# Reshaping a nanobody against tryptophan synthase

The target was a tryptophan synthase from Bacillota, or possibly one domain of it: MSVKIIGYLSFGYPTIEKSIERADIYIKAGCDFLEVDFPTDNAYLDSDFIGGRMKAAMEACDDFDKYFKGIETLKEKYPNTPIILLAYEHTIKAIGVEKFIKRCKELETYDLIMVGLENEDIKNQLIKEGIKISCWVPFDLPEENVTSALASNGFVYLQSKSGGKEKEGYETLDKCIKYLRERGIKNPIYCGVGVSTREDIVRIEKAGADAAFIGSALLKQETDEDIINYIQSLKSN

The starting binder was a nanobody (VHH) of 115 residues: QLQLVESGGGLVQAGGSMRLSCAASRNIAGFLVGWHRQAPGKQRELVAKIRGDTTSYADSVKGRFTISRDNTKNTVYLQMNSLKVEDTAVYYCAAADEVKTRVYWGQGTQVTVSS

Predicted structure:
Amino acid sequence: MSVKIIGYLSFGYPTIEKSIERADIYIKAGCDFLEVDFPTDNAYLDSDFIGGRMKAAMEACDDFDKYFKGIETLKEKYPNTPIILLAYEHTIKAIGVEKFIKRCKELETYDLIMVGLENEDIKNQLIKEGIKISCWVPFDLPEENVTSALASNGFVYLQSKSGGKEKEGYETLDKCIKYLRERGIKNPIYCGVGVSTREDIVRIEKAGADAAFIGSALLKQETDEDIINYIQSLKSN
Amino acid sequence: QLQLVESGGGLVQAGGSMRLSCAASRNIAGFLVGWHRQAPGKQRELVAKIRGDTTSYADSVKGRFTISRDNTKNTVYLQMNSLKVEDTAVYYCAAADEVKTRVYWGQGTQVTVSS
Repeated sequence: MSVKIIGYLSFGYPTIEKSIERADIYIKAGCDFLEVDFPTDNAYLDSDFIGGRMKAAMEACDDFDKYFKGIETLKEKYPNTPIILLAYEHTIKAIGVEKFIKRCKELETYDLIMVGLENEDIKNQLIKEGIKISCWVPFDLPEENVTSALASNGFVYLQSKSGGKEKEGYETLDKCIKYLRERGIKNPIYCGVGVSTREDIVRIEKAGADAAFIGSALLKQETDEDIINYIQSLKSN
Repeated sequence: QLQLVESGGGLVQAGGSMRLSCAASRNIAGFLVGWHRQAPGKQRELVAKIRGDTTSYADSVKGRFTISRDNTKNTVYLQMNSLKVEDTAVYYCAAADEVKTRVYWGQGTQVTVSS
């Protein structure tokens, strides 16, 4: 079984049109899913690298209707490529929560990674309307995160490797996934954070994960040739 | 379920130094932790942030402020040197989990820099 590769797209950087061209290369190279952000000029939780890209995207285009149109273009070009949205809570508020829901439904695009959640009412409103919000689970499997994942309608976003703390008896990724499945998790499990190499992908695949997120390592590939070579190096042979 | 408590604020003369602490109720070793400040009538602004060994600073505080962490105490510090009257604000600690899904805020601590 081959694990799916989720490629992070700095959507709107340097422009919406250029980021769509970059998505063309991702998919040509064998990327299985797209992670598509809505940019913000207030990316206070992101690195300077990611935040700077979001700010530049907003400088080029601050009209979120055009970002939704760009997502529509991606869906039309690649109807079999799943899109996972990423947005700050304050960006969803700026768009308008009801408008955001309506556009997601029209685009049939329901998977969302929320960043900077402060207001559970917004999250609950989104879930009530069918938006599938990811549930983060650290590598050491804290009970509160596992319980939240059991109640979640979105994929489990599982930390791919130890940050220095492990659950006793469940010190490897395969054991983490087995634990989650034994607890009753039926949703997809997508692994991320610190995933950048073929060795990482093989480890995640052998552990039984459904997909792997590739973020900054992919973004740092500058030319079409570099992007293709990098994505191909992550896929088997 | 994460509680953050700031301490160390108070009154200080311009040119002086002050150290703020942000104590977390549980392990935040993998978290992105930041110090923000809000002066009267102004928007809250990011001052400094740290994740692992990587730090970032607002231009207005570079060279004067240092963010650091002690993971054994679940505490993040902001060392503020060469303080200016313009640094007067309520300082807030914020922490976000490893993928920044949820952000937690402290209640804030007042820093007042007198001329």

Residues are numbered sequentially along each chain, not by an antibody scheme. All structures and binding outcomes described here were computed, not measured.

The site was formed largely by two target loops, Ala43 to Ser47 and Gly116 to Glu118, together with the strand bearing Trp136. The binder's third complementarity-determining region (CDR3) made backbone hydrogen bonds with target Gly116 and Leu117, while its residues 97 to 99 lay against target Trp136. CDR1, CDR2 and the framework added contacts with target Tyr44, Leu45, Asp46, Asp48, Glu118 and Glu144.

In each round, swaps were made in the best binder so far, the incumbent, and the variant was compared with it.

## Round 1: Glu98Asp/Val103Ala

With Glu98Asp/Val103Ala, predicted binding stayed put. In CDR3, the shorter Asp98 still lay against target Trp136, although its hydrogen bond moved from that residue to target Gln159. Ala103 gave up valine's packing with target Leu45 and Glu118 but kept the backbone hydrogen bond to Leu117. New contacts elsewhere, including salt bridges to target Asp48 and Glu118, may have compensated. The starting design remained the incumbent.

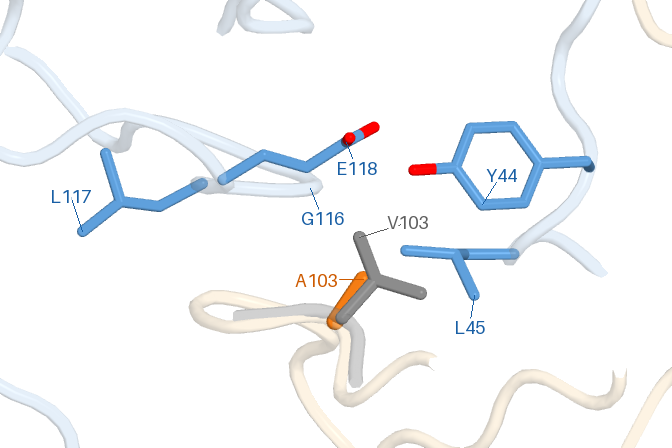
Val103Ala, with the old side chain in gray, the new one in orange, and target Tyr44, Leu45, Gly116, Leu117 and Glu118 in blue. Each close-up shows one of several predicted models, with close polar atoms joined by dashes; some don't hold up in repeat predictions, and the text doesn't count them.

## Round 2: Glu98Lys

In the Glu98Lys variant, modelled recognition of the target was intact. Lysine lost glutamate's hydrogen bond to target Trp136 but still rested against that residue. Since reversing the charge made little difference, neither the acid nor its hydrogen bond seemed essential. The swap was not kept.

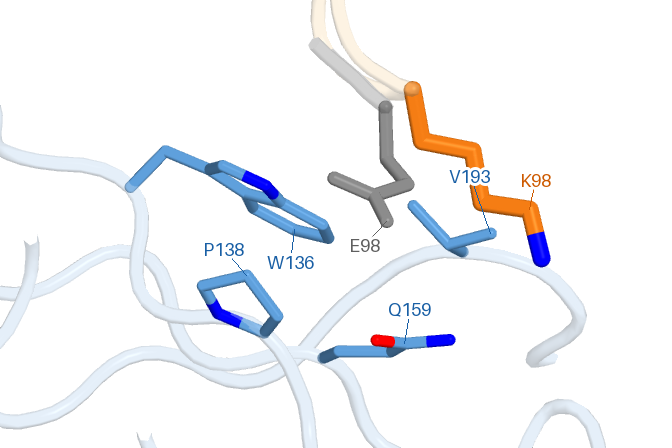
Glu98Lys beside target Trp136, Pro138, Gln159 and Val193.

## Round 3: Val103Ala

Relative to the incumbent, Val103Ala alone was predicted to bind about the same. Alanine touched target Tyr44 in place of Leu45 and Glu118, and stayed against Gly116. Its hydrogen bond to target Leu117 survived, as a bond between two backbones often does when a side chain is trimmed. Valine was retained.

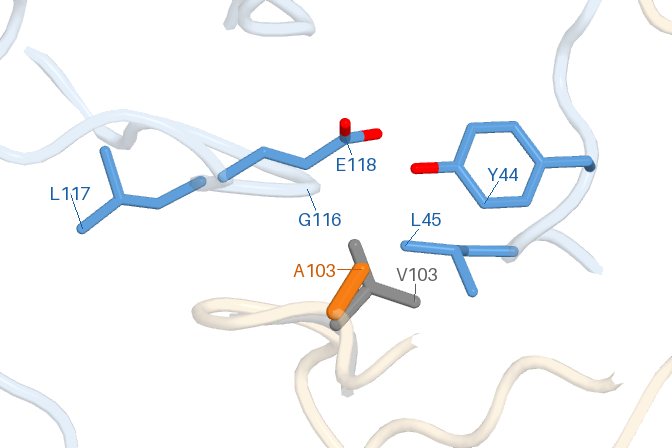
Val103Ala with target Tyr44, Leu45 and Gly116 to Glu118.

## Round 4: Arg102Ile

The swap Arg102Ile was made in CDR3, and the computed outcome for binding was no change. Arginine had formed a salt bridge with target Glu120 while sitting near the like charge of target Lys123. Isoleucine had neither interaction and only grazed target Leu117. Removing an attraction and a repulsion together may have balanced out, though contacts also appeared elsewhere. The incumbent stood.

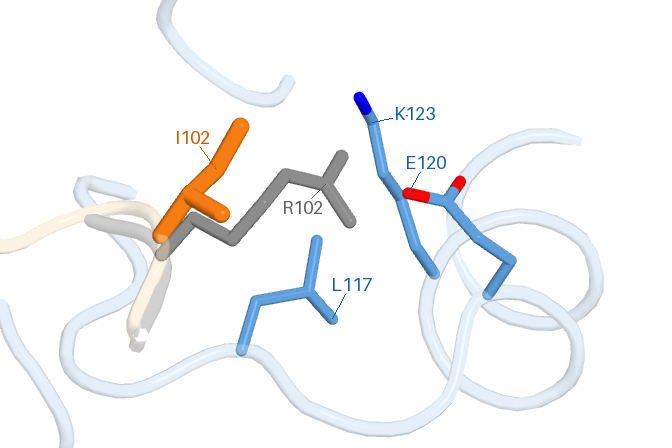
Arg102Ile near target Leu117, Glu120 and Lys123.

## Round 5: Thr54Ile/Val103Ala

The predicted affinity of the Thr54Ile/Val103Ala variant seemed the same as the incumbent's. Binder position 54, in CDR2, made no lasting contact with the target as either threonine or isoleucine. Ala103 behaved as it had alone, touching target Tyr44 and Gly116 and keeping its backbone bond. Neither swap was carried forward.

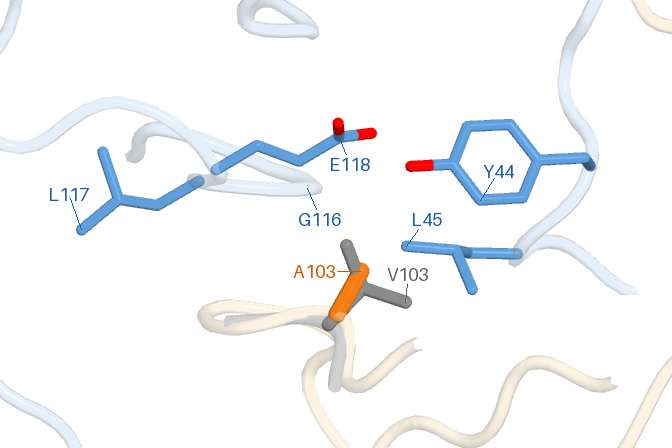
The Val103Ala swap of this pair, among target Tyr44, Leu45, Gly116, Leu117 and Glu118.

## Round 6: Glu98Met

Glu98Met was modelled next, and it appeared to enhance binding. Glutamate had packed and hydrogen-bonded with target Trp136; methionine kept the packing and also reached target Gln159 and Val193. It was the first uncharged residue tried here. Partly burying a charge costs favorable interactions with water, so a neutral chain beside the tryptophan ring plausibly suited the site better than glutamate, aspartate or lysine. The variant became the incumbent.

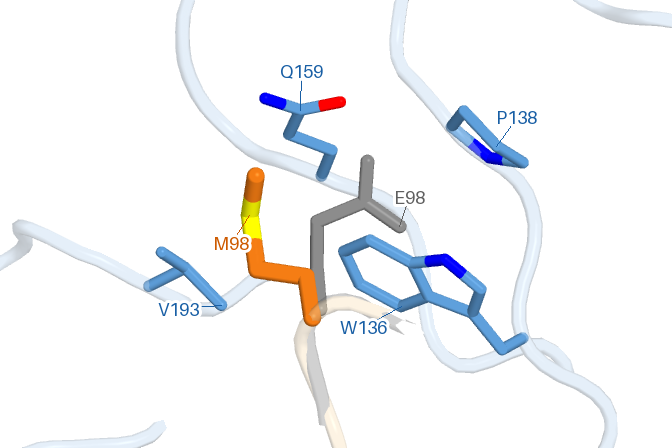
Glu98Met with target Trp136, Pro138, Gln159 and Val193.

## Round 7: Met98Gln

With Met98Gln, predicted binding held steady. Glutamine lay against target Trp136 without methionine's contacts to Gln159 and Val193. That a polar amide did about as well suggests that the earlier gain owed more to removing the charge than to those extra contacts. Met98 stayed.

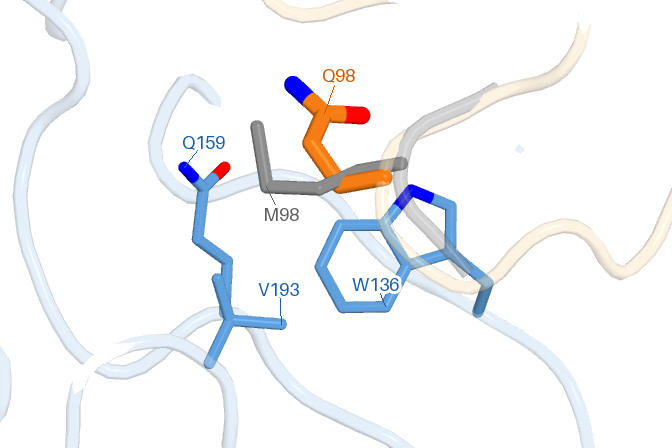
Met98Gln beside target Trp136, Gln159 and Val193.

## Round 8: Arg102Met

In the Arg102Met variant, computed recognition of the target was preserved. Methionine exchanged arginine's salt bridge with target Glu120 for nonpolar packing against target Leu117. As with isoleucine, the bridge appeared dispensable, but replacing it offered no advantage, and the incumbent was unchanged.

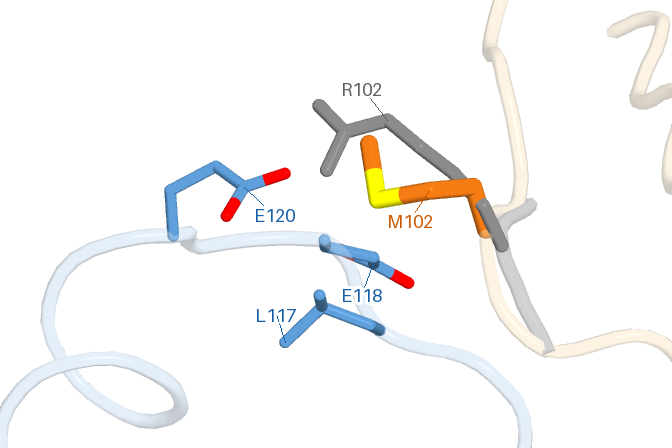
Arg102Met near target Leu117, Glu118 and Glu120.

## Round 9: Gly30Asp/Arg102Lys

Relative to the incumbent, Gly30Asp/Arg102Lys was predicted to bind better. In CDR1, Gly30 had made no stable contact, and Asp30 only brushed target Gly163. Lys102 formed a salt bridge with target Glu120 just as arginine had. These contacts do not explain the gain, and neither swap was tested alone, so neither can take the credit. Both entered the incumbent, joining Met98.

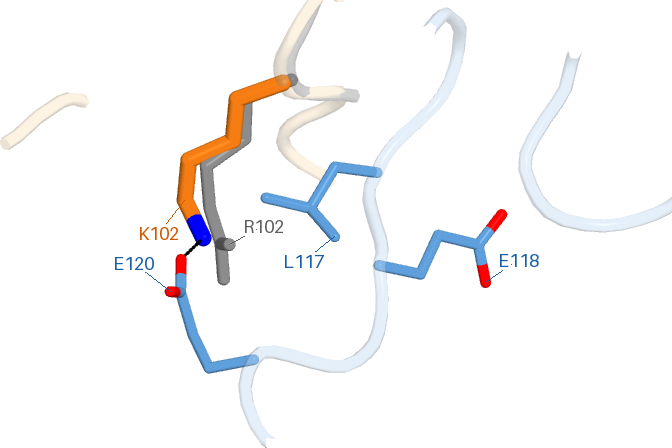
Arg102Lys with target Leu117, Glu118 and Glu120.

## Round 10: Val99Gly

The swap Val99Gly was made in CDR3, and the outcome for predicted binding was a large improvement. Valine had packed against target Trp136 and Tyr157, whereas glycine scarcely reached Trp136. Binder Asp97 also lost its packing with Trp136, and binder Val103 shifted from target Leu45 to Glu118. In return, binder Thr101 gained a hydrogen bond to the backbone of target Met114, and binder Lys49 a salt bridge with target Asp48.

Glycine takes little room and allows backbone angles that are difficult for the branched valine. It may therefore have let the whole loop settle more favorably, at the price of local packing. This variant became the incumbent.

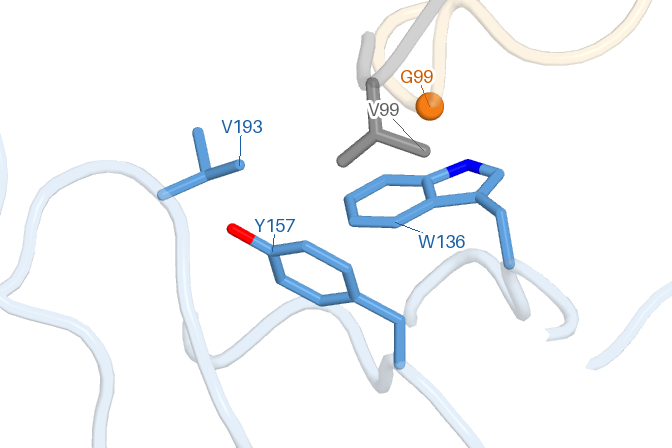
Val99Gly beside target Trp136, Tyr157 and Val193.

## Round 11: Asp97Phe/Tyr104Leu

The predicted affinity of the Asp97Phe/Tyr104Leu variant was far lower than the incumbent's. Asp97 had only skimmed target Trp136 and Asn145, while Phe97 packed against Trp136 and Pro138. Also in CDR3, Leu104 lost tyrosine's faint contact with target Glu144. The newly gained bonds to target Met114 and Asp48 disappeared, suggesting that one or both swaps had unseated the loop despite the added packing. The pair was discarded.

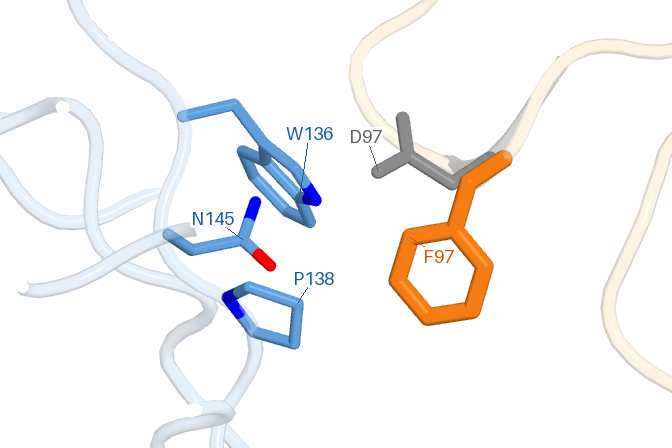
Asp97Phe with target Trp136, Pro138 and Asn145.

## Round 12: Asp97Thr/Gly99Leu

When Asp97Thr/Gly99Leu was modelled, it appeared to impair binding severely. Thr97 hardly met target Trp136, and Leu99 found no consistent partner, losing even glycine's light touch on that residue. The bonds to target Met114 and Asp48 were lost again, along with the packing of binder Ala96 on target Leu45. This fits a preference for glycine at position 99, although both this pair and the previous one removed Asp97, which may matter in itself. Neither swap was kept.

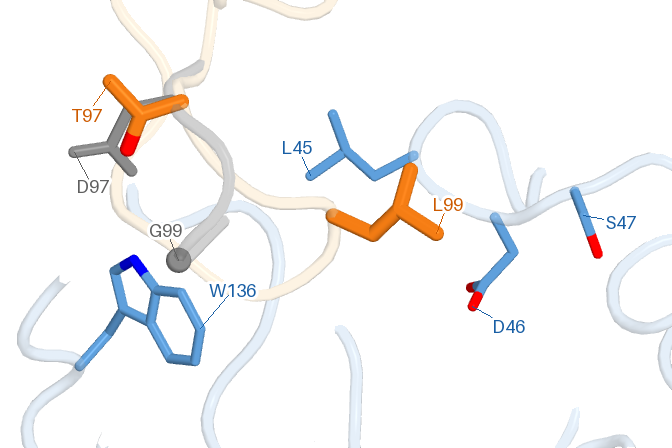
Asp97Thr/Gly99Leu, with the old binder laid onto the new pose, near target Leu45, Asp46, Ser47 and Trp136.

## Round 13: Lys100Phe

With Lys100Phe, predicted binding went down. This CDR3 lysine had done three jobs: packing against target Leu45, forming a salt bridge with target Asp46, and pairing its backbone with target Gly116. Phenylalanine kept the packing and the backbone bond but could not form the bridge, which makes the missing charge a likely cause. Binder Lys49, Ala96 and Thr101 also lost contacts with target Asp48, Leu45 and Met114, respectively. Lysine was retained.

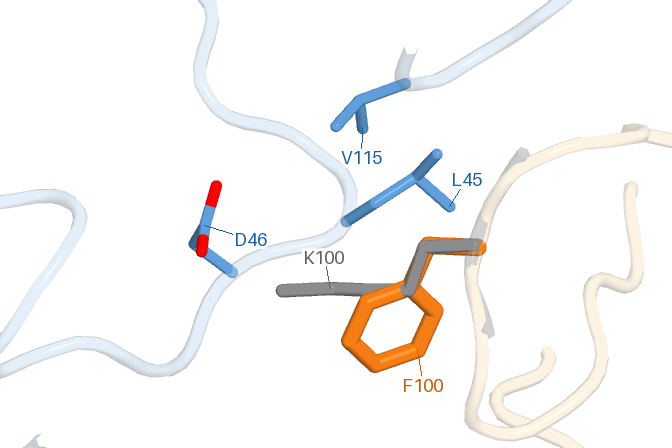
Lys100Phe beside target Leu45, Asp46 and Val115.

## Round 14: Lys100Leu/Lys102Arg

In the Lys100Leu/Lys102Arg variant, modelled recognition of the target was poorer. Like phenylalanine, Leu100 kept the contacts with target Leu45 and Gly116 but lacked the bridge to Asp46, and the same losses followed elsewhere. Arg102 formed a salt bridge with target Glu120, which Lys102 by now only grazed. The resemblance to the previous round points to position 100, though the two swaps were not separated. The incumbent stood.

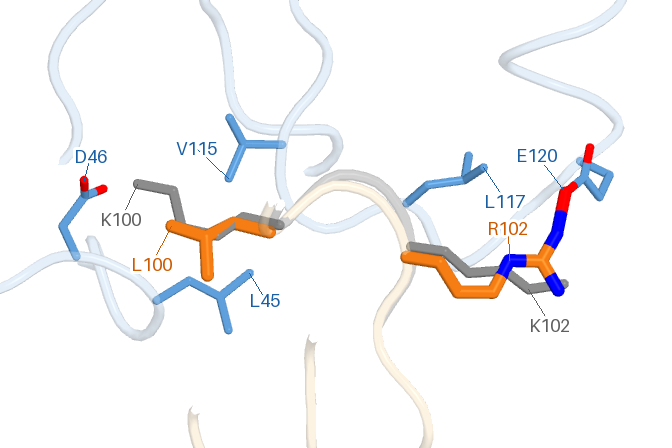
Lys100Leu/Lys102Arg with target Leu45, Asp46, Val115, Leu117 and Glu120.

## Round 15: Arg26Glu

Relative to the incumbent, Arg26Glu was expected to bind about the same. This CDR1 arginine had formed a salt bridge with target Glu144 in the starting design, but in the incumbent the contact was marginal. Glutamate made no persistent contact, so the charge reversal probably had little to disrupt. It was not adopted.

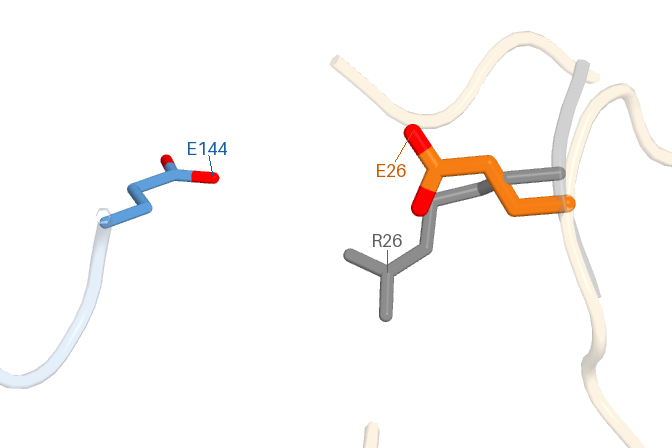
Arg26Glu and target Glu144.

## Round 16: Lys100Arg

The swap Lys100Arg was made, and the computed outcome for binding was no change. Arginine preserved the packing with target Leu45, the salt bridge with Asp46 and the backbone bond with Gly116, and also touched Val115. Set beside phenylalanine and leucine, it suggests that positive charge mattered more here than exact shape. Lys100 stayed.

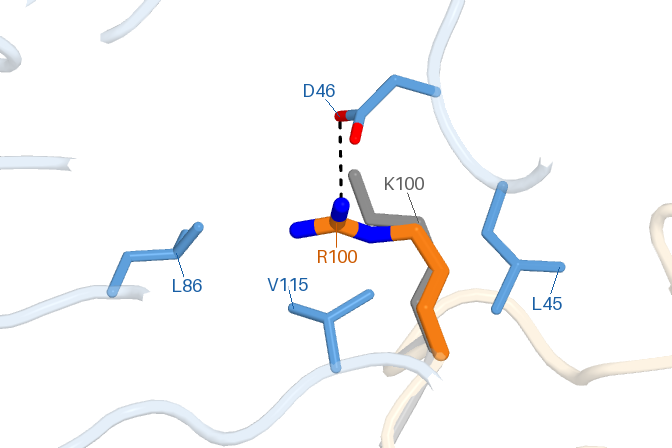
Lys100Arg among target Leu45, Asp46, Leu86 and Val115.

## The final design

The best design was the incumbent from round 10, carrying Gly30Asp/Glu98Met/Val99Gly/Arg102Lys: QLQLVESGGGLVQAGGSMRLSCAASRNIADFLVGWHRQAPGKQRELVAKIRGDTTSYADSVKGRFTISRDNTKNTVYLQMNSLKVEDTAVYYCAAADMGKTKVYWGQGTQVTVSS

It was predicted to bind far better than the starting nanobody, and its interface was modelled with confidence.

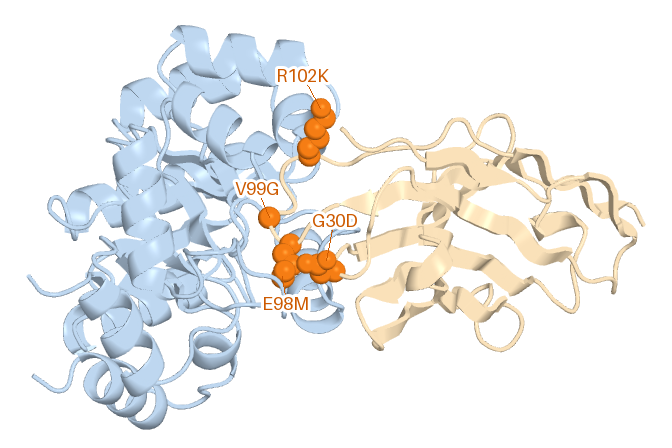
The final complex, with the target in pale blue, the binder in pale orange, and side chains that differ from the start as orange spheres.

## What this target wants from a binder

The predictions favor a CDR3 whose positions 100, 101 and 103 pair backbone to backbone with target Gly116 and Leu117, with binder Thr101 also bonding to target Met114. Around this core, binder Leu32 and Ala96 covered target Leu45; binder His36, Leu46 and Trp105 met target Tyr44; binder Lys49 and Ser56 held target Asp48; and binder Arg44 and Trp105 engaged target Glu118. These supporting positions were never varied.

Within CDR3, the predictions favor an uncharged methionine or glutamine at 98 against target Trp136, glycine at 99, and lysine or arginine at 100 to pair with target Asp46. Binder positions 26, 54, 102 and 103 appeared tolerant, although Asp30 and Lys102 are best kept together because their predicted benefit was seen only as a pair.

The predictions argue against a charge at 98, a bulky side chain at 99 and a nonpolar one at 100. They also suggest caution in replacing binder Asp97 or Tyr104, which were changed only in pairs that fared far worse. At this site, how the loop was seated appeared to count for more than added side-chain packing.